Client: The target is a site-specific integrase from Leuconostoc, or possibly one domain of it: MQNYLDAQEFERLQDYLYSIIEKADRFHLLVLIAIETGARYGELLALTRPDFDLIKQEVSITKSYSSGAKMVTKPKNKSSIRVIPIFSRLTKTMTNYFNKNDELNLFSYWSNQTVQNNLRRMLKSAGAHQIRFHGLRHSHVSYLLHNGVDIDYISKRVGHSNIGITLSVVYSHMLKEKEQTQRELALNLSG

The starting design is a 63-residue minibinder: MSPLRRIVRYIRLIVDLRIHLRGNPDDRRAQRRRRRLKAELRDLFEANGQGDQWEPTRRFLES

The predicted pose of the binder on its target:
């Protein structure tokens, strides 16, 4: 199985999370923000209340939690610093969250295993196949590509400093397209 | 054409040659063309300030 969700699975996870988010824990909020922004795990863990401008409907990505250093650091490349527009559903969710919670930091610095175990349960609940947490970022890219979003915009959104994620997803789509074409040609010859 | 779109175009050409070579493994002109396109793609990464992305890209192009 590929390490990202197809479009139907992505929508099922999205709908599942929004349906329960008002009563859900911070692991669900972490995953929701991940699928809506494509941000890296460390960038998500470093999010604080001032990063959200809910009037402009934006989140600022300016810092990252480094598990090696066990501290929040600034990105090595300025192109990783970015402002991501967020959709109205997420804006409403964050508005409700900040009305109930005054804490500066949204998240604890959980272990990768802890977050992965929680993700496994959410994917099962959404009827989606199992992926690693980093696959949520691939899923964001794949979903935008599926819906015809411009590749340069996608790259800007997920951070230009590492175009490799965008390229790996594009490559996977190219291989699937080629395989589907060969299957169709073979079936047409036999029919 | 944006630099990213140029990179994607090169990747498309390289993928097409990989598929062609599966059915035509002894096509030496296609083999040389594929090697040349990879070298040009590497140069395009360097020119775009994305040189650190070449090795990850080369790796998935070969998978």
């Amino acid at each position: 199985m590929q390490n990202y969700l197809d479009a139907q699975e992505f929508e099922r996870l999205q709908d599942y999370l929004y349906s329960i988010i008002e009563k859900a824990d911070r692991f669900h909020l972490l995953v929701l923000i991940a699928i809506e922004t494509g941000a890296r795990y460390g960038e998500l863990l470093a999010l604080t209340r001032p990063d959200f401008d809910l009037i402009k409907q934006e989140v600022s990505i300016t810092k990252s939690y480094s598990s090696g250093a066990k501290m929040v650091t600034k990105p090595k490349n300025k192109s990783s610093i970015r402002v991501i527009p967020i959709f109205s559903r997420l804006t409403k969710t964050m508005t409700n969250y900040f009305n109930k919670n005054d804490e500066l930091n949204l998240f604890s610095y959980w272990s990768n295993q802890t977050v992965q175990n929680n993700l496994r349960r959410m994917l099962k609940s959404a009827g989606a196949h199992q992926i690693r947490f980093h696959g949520l970022r691939h899923s964001h890219v794949s979903y935008l590509l599926h819906n015809g979003v411009d590749i340069d915009y996608i790259s800007k959104r997920v951070g230009h400093s590492n175009i490799g994620i965008t390229l790996s997803v594009v490559y996977s789509h190219m291989l699937k397209e080629k395989e589907q074409t060969q299957r169709e040609l073979a079936l047409n010859l036999s029919g | 054409m944006s630099p990213l779109r140029r990179i994607v175009r090169y990747i498309r050409l390289i993928v097409d040659l990989r598929i062609h070579l599966r059915g035509n493994p002894d096509d030496r002109r296609a083999q040389r063309r594929r090697r040349r396109l990879k070298a040009e793609l590497r140069d395009l990464f360097e020119a775009n300030g994305q040189g650190d992305q070449w090795e990850p890209t080369r790796r998935f192009l070969e998978s």

Where does it sit on the target?

Consultant: On a mostly helical stretch from D150 to K178. The target's I151, I163, L167, V170, Y171 and M174 form a hydrophobic surface, flanked by D150 and D152 at one end and E177 and K178 at the other. The binder meets it mainly through helices 1 and 3, with F45 reaching in from helix 2. The complexes are computer models, so every structure and binding outcome is predicted rather than measured.

Client: What does L4E do, in the binder's first helix?

Consultant: It is predicted to be very harmful. L4 rests against the target's I151 and I163, whereas the mutant has no reliable bound arrangement. The likely cause is the cost of burying a negative charge among hydrophobic side chains.

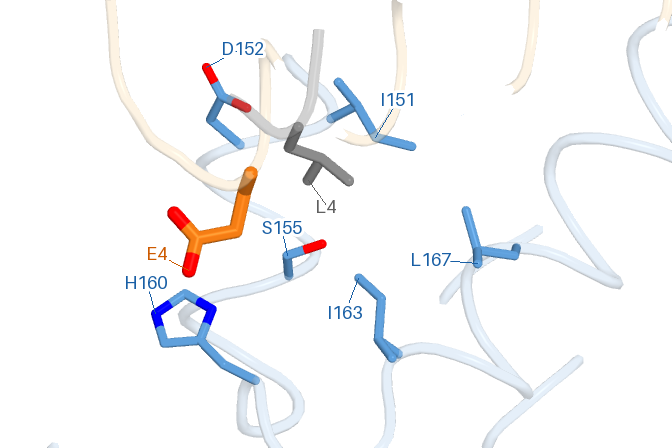
L4E is shown near target I151, D152, I163 and L167, with the old side chain gray, the new one orange and target residues blue. Throughout, dashed lines are the polar contacts of just the one model drawn; the discussion ignores those that don't recur across predictions.

Client: And F45L, in helix 2?

Consultant: This mutant is expected to be a far weaker binder than the starting design. F45 touches the target's L167, and with leucine the binder cannot be placed with confidence. Leucine is still hydrophobic, but may be too short to fill the ring's space.

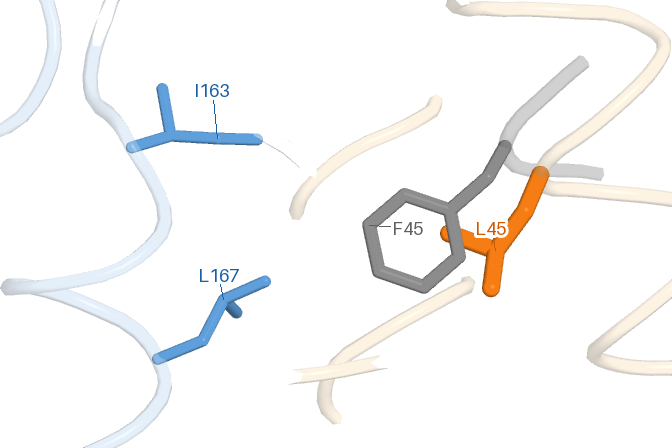
F45L is shown with target I163 and L167.

Client: How about L61R, in helix 3?

Consultant: The prediction is that it is severely harmful. L61 lies against the target's Y171 and hydrogen-bonds to it through the backbone. No dependable complex emerges with arginine, which suggests that a charged side chain is a poor substitute beside this aromatic ring.

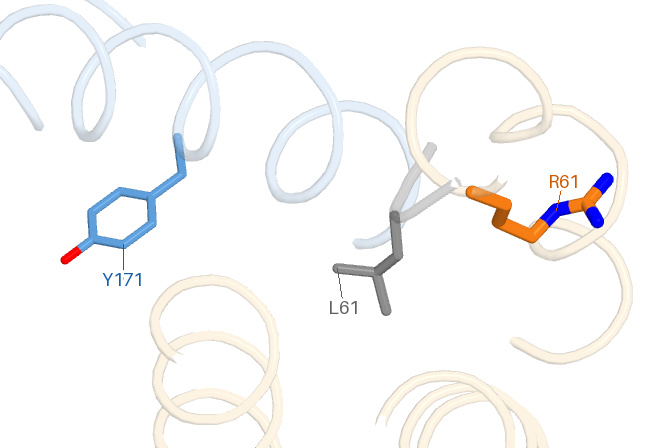
L61R is shown beside target Y171.

Client: What happens with R5K, in helix 1?

Consultant: It is expected to give a stronger binder, and it becomes the current lead. Lysine keeps arginine's salt bridges to the target's D150 and D152 and adds contact with I151. Its hydrocarbon stem and charged tip plausibly suit this border between hydrophobic and acidic surface.

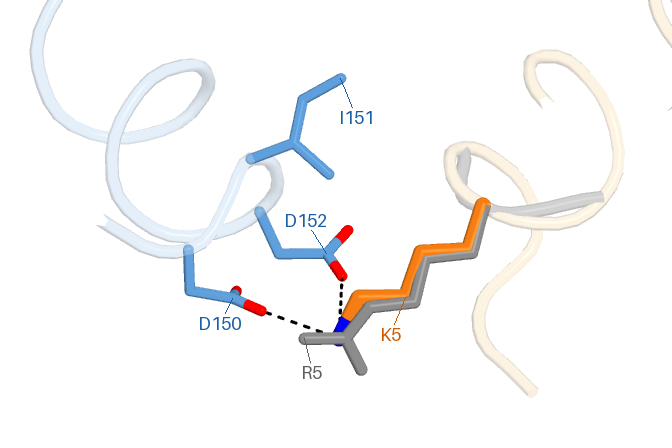
R5K is shown with target D150, I151 and D152.

Client: What about reversing a charge on that helix with R12E?

Consultant: That is predicted to be harmless, with no gain, so the current lead keeps R12. Both side chains touch the target's M174, but the salt bridge switches from target E177 to K178. The binder's V15 also picks up M174 and K178. With both charges available on the target, one pairing apparently replaces the other.

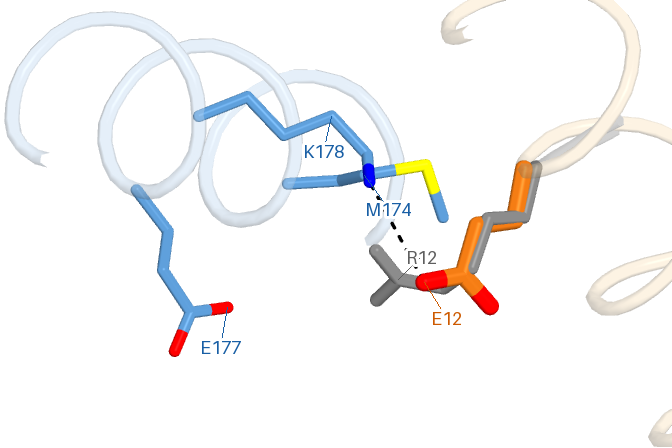
R12E is shown with target M174, E177 and K178.

Client: How does L4I compare with the current lead?

Consultant: A weaker binder is expected, so leucine stays. In the current lead, L4 contacts the target's I151 and L167, while isoleucine contacts I151, I163 and T166. Farther along, the binder's D16 loses its salt bridge to K178, and V15 and R18 lose Y171, although I11 and T57 gain it. Isoleucine branches close to the backbone, which may shift how the helix sits.

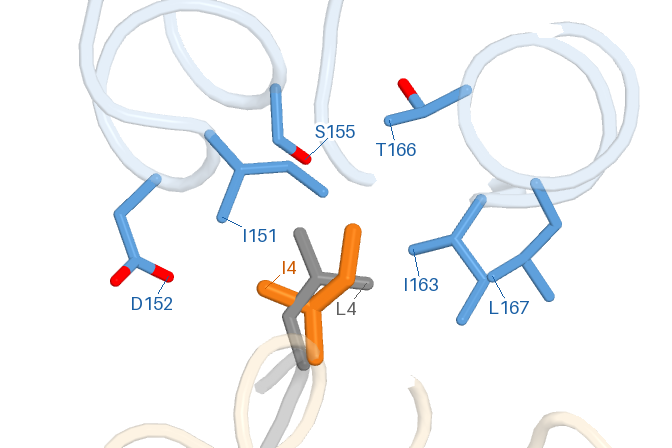
L4I is shown with target residues including I151, I163, T166 and L167.

Client: And L4N?

Consultant: It is predicted to be highly harmful. Leucine's contacts with target I151 and L167 give way to a complex too uncertain to interpret. Asparagine is uncharged and similar in size to leucine, so polarity alone may be enough to upset this position.

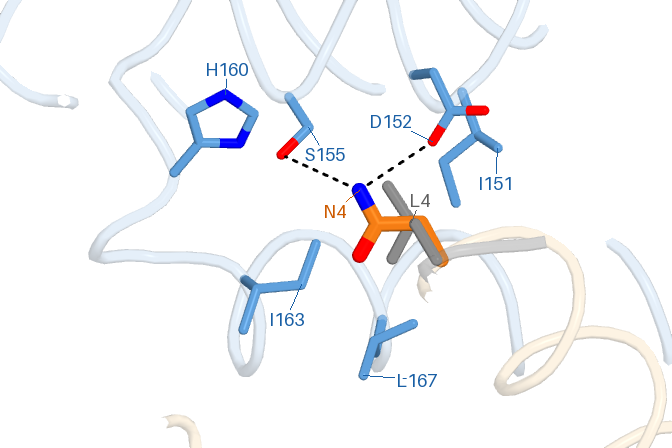
L4N is shown with target residues including I151, I163 and L167.

Client: What does Q53F do in helix 3?

Consultant: This mutant is expected to bind more weakly and is not kept. Q53 touches the target's I163 and hydrogen-bonds to the backbone of G164. Phenylalanine lies along N162, I163 and G164 but cannot make that bond, and the binder's Q50 loses its own to the backbone of target H160. The added packing probably fails to repay those polar losses.

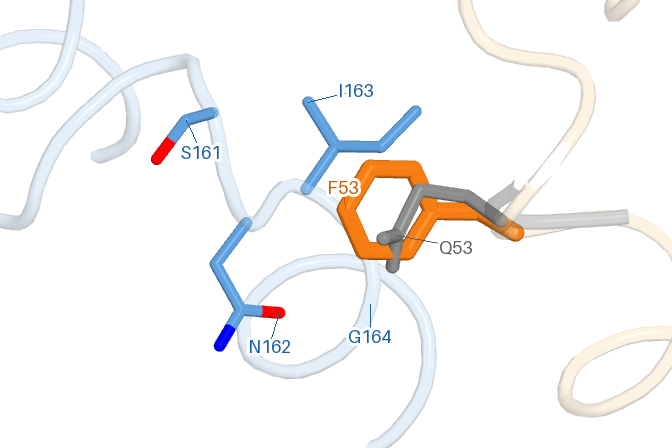
Q53F is shown with target S161, N162, I163 and G164.

Client: And I19F, toward the end of helix 1?

Consultant: That mutation is predicted to be helpful, and it joins R5K in the current lead. Isoleucine reaches only the target's K178, while phenylalanine also meets L175 and E179. A salt bridge appears between binder R22 and target E179 as well. The larger ring seems to cover surface that isoleucine leaves unused.

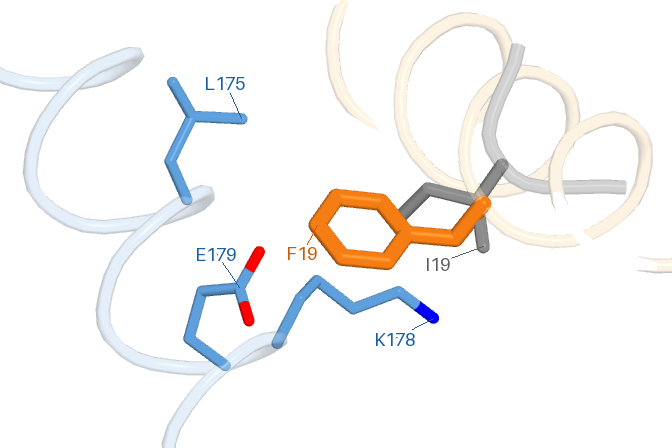
I19F is shown with target L175, K178 and E179.

Client: How does F45M fare?

Consultant: It is predicted to be harmless but no better, so F45 stays. The ring now contacts the target's I163 and L167. Methionine only grazes L167, and binder L4 loses its contact with that residue. These thinner contacts do not explain the unchanged outcome, though a long, flexible side chain might fill much of the same space.

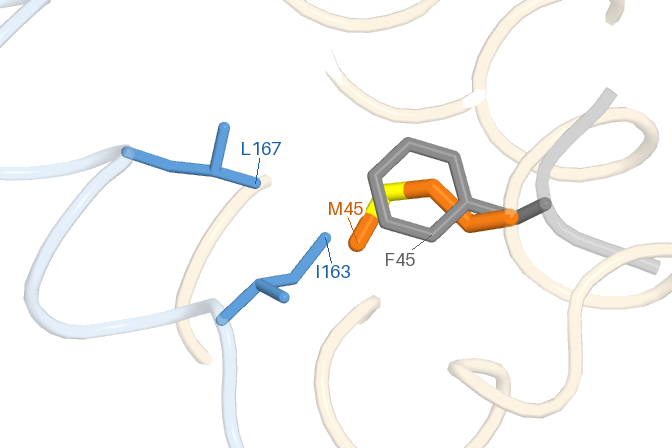
F45M is shown with target I163 and L167.

Client: What about F45V?

Consultant: A much weaker binder is expected. Valine loses the ring's hold on I163 and L167 and makes no consistent contact with the target. The binder's I11 also loses L167 and Q50 loses I163, while W54 and P56 gain contacts with I163 and G164, respectively. A side chain this small probably leaves a gap that rearranges the interface.

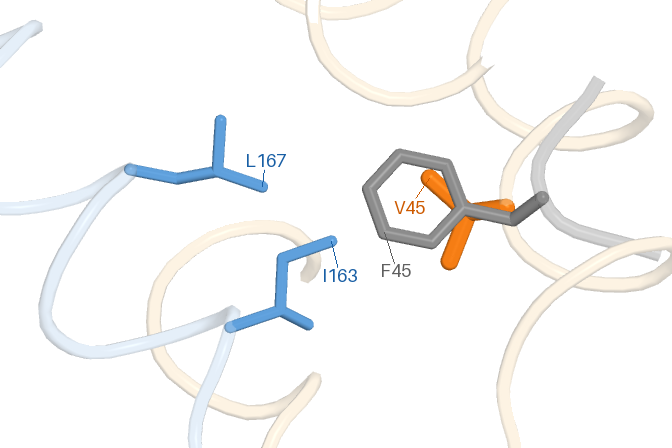
F45V is shown with target I163 and L167.

Client: And F45L, this time on the R5K+I19F lead?

Consultant: It is predicted to be harmful again, though the drop is smaller than on the starting design. Leucine loses the target's L167 and only brushes I163, while the binder's F19 and R22 both lose E179. Since methionine is tolerated and leucine and valine are not, reach seems to matter here as well as hydrophobicity.

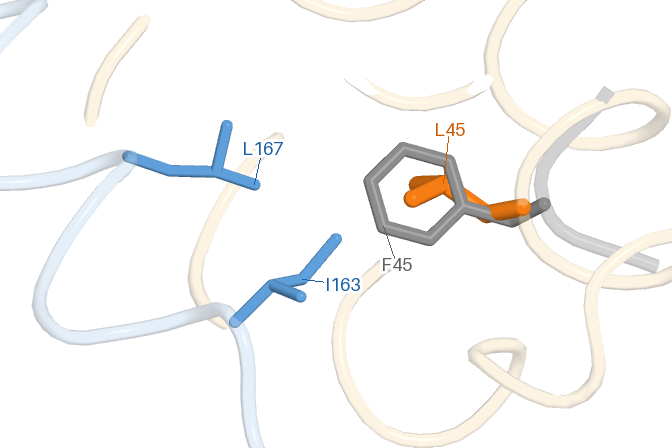
F45L is shown beside target I163 and L167.

Client: What does F60L do, in helix 3?

Consultant: The mutant is expected to be a stronger binder and becomes the current lead. F60 contacts the target's L167, S168 and Y171, with a backbone hydrogen bond to Y171. Leucine retains only the packing against S168 and Y171, so the contacts do not account for the gain. Perhaps the smaller side chain simply fits more comfortably.

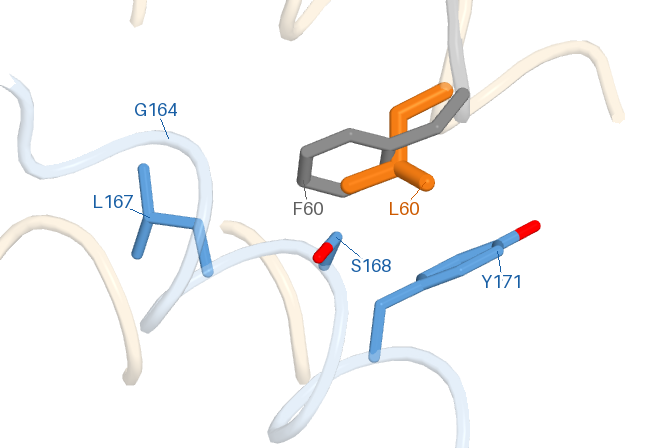
F60L is shown with target G164, L167, S168 and Y171.

Client: How about L4M?

Consultant: Predicted binding is about the same, so the current lead keeps L4. Leucine here touches the target's I151, and methionine touches both I151 and I163. Taken with the other mutants at this position, that suggests a need for a hydrophobic side chain with no branch next to the backbone.

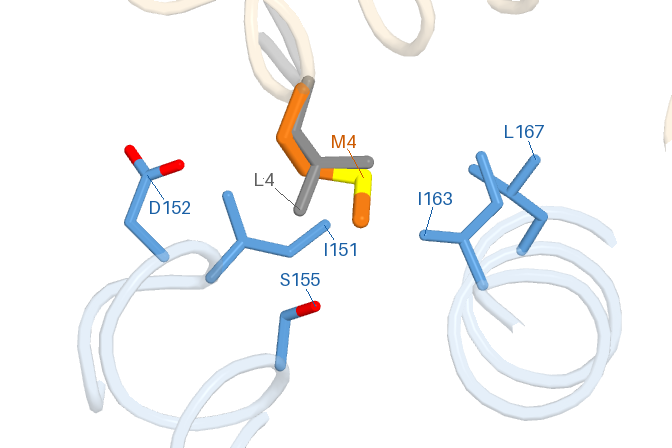
L4M is shown with target residues including I151, I163 and L167.

Client: And P56L, in helix 3?

Consultant: It is predicted to be harmless, without benefit, and is not carried forward. Neither proline nor leucine stays in contact with the target. Replacing a proline can steady a helix, but no advantage shows up here.

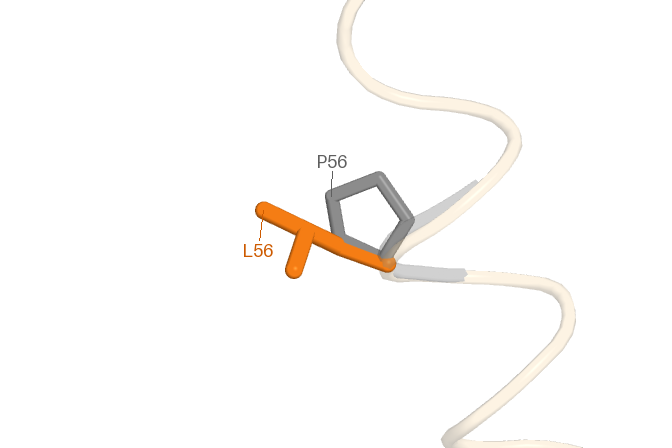
P56L is shown with no target residue near enough to be drawn.

Client: Which design comes out best overall?

Consultant: R5K+I19F+F60L, which is expected to be a far stronger binder than the starting design and has a confidently modelled interface. Its sequence is: MSPLKRIVRYIRLIVDLRFHLRGNPDDRRAQRRRRRLKAELRDLFEANGQGDQWEPTRRLLES

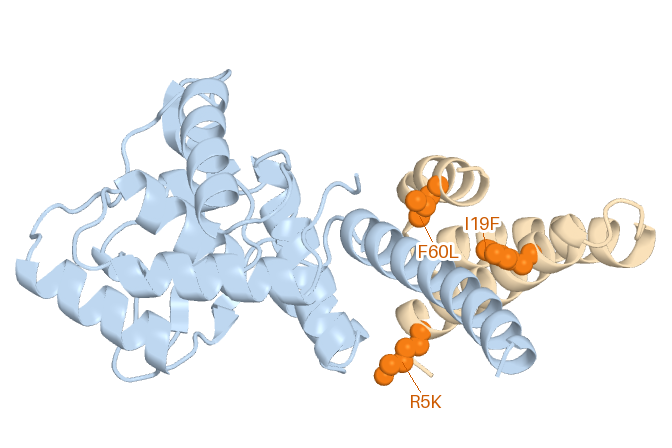
The final complex is shown with the target pale blue, the binder pale orange and the side chains of R5K+I19F+F60L as orange spheres.

Client: So what does this target want from a binder?

Consultant: The predictions favor a hydrophobic center with matching charges at its edges. The binder's L4 covers target I151, while I7, I11 and F45 gather around L167, and V15, L60 and L61 surround Y171. At the edges, binder K5 pairs with D150 and D152, R12 with E177, and D16 with K178. The roles of I7, I11, V15 and D16 rest on modelled contacts alone.

For side chains, the predictions favor leucine or methionine at binder position 4, lysine over arginine at 5, and phenylalanine over isoleucine at 19. They prefer phenylalanine or methionine at 45, hydrogen-bonding glutamine at 53, and leucine at 60 and 61. Position 12 accepts arginine or glutamate, and 56 accepts proline or leucine. They argue against polar side chains or isoleucine at 4, shorter branched ones at 45, phenylalanine at 53 and arginine at 61.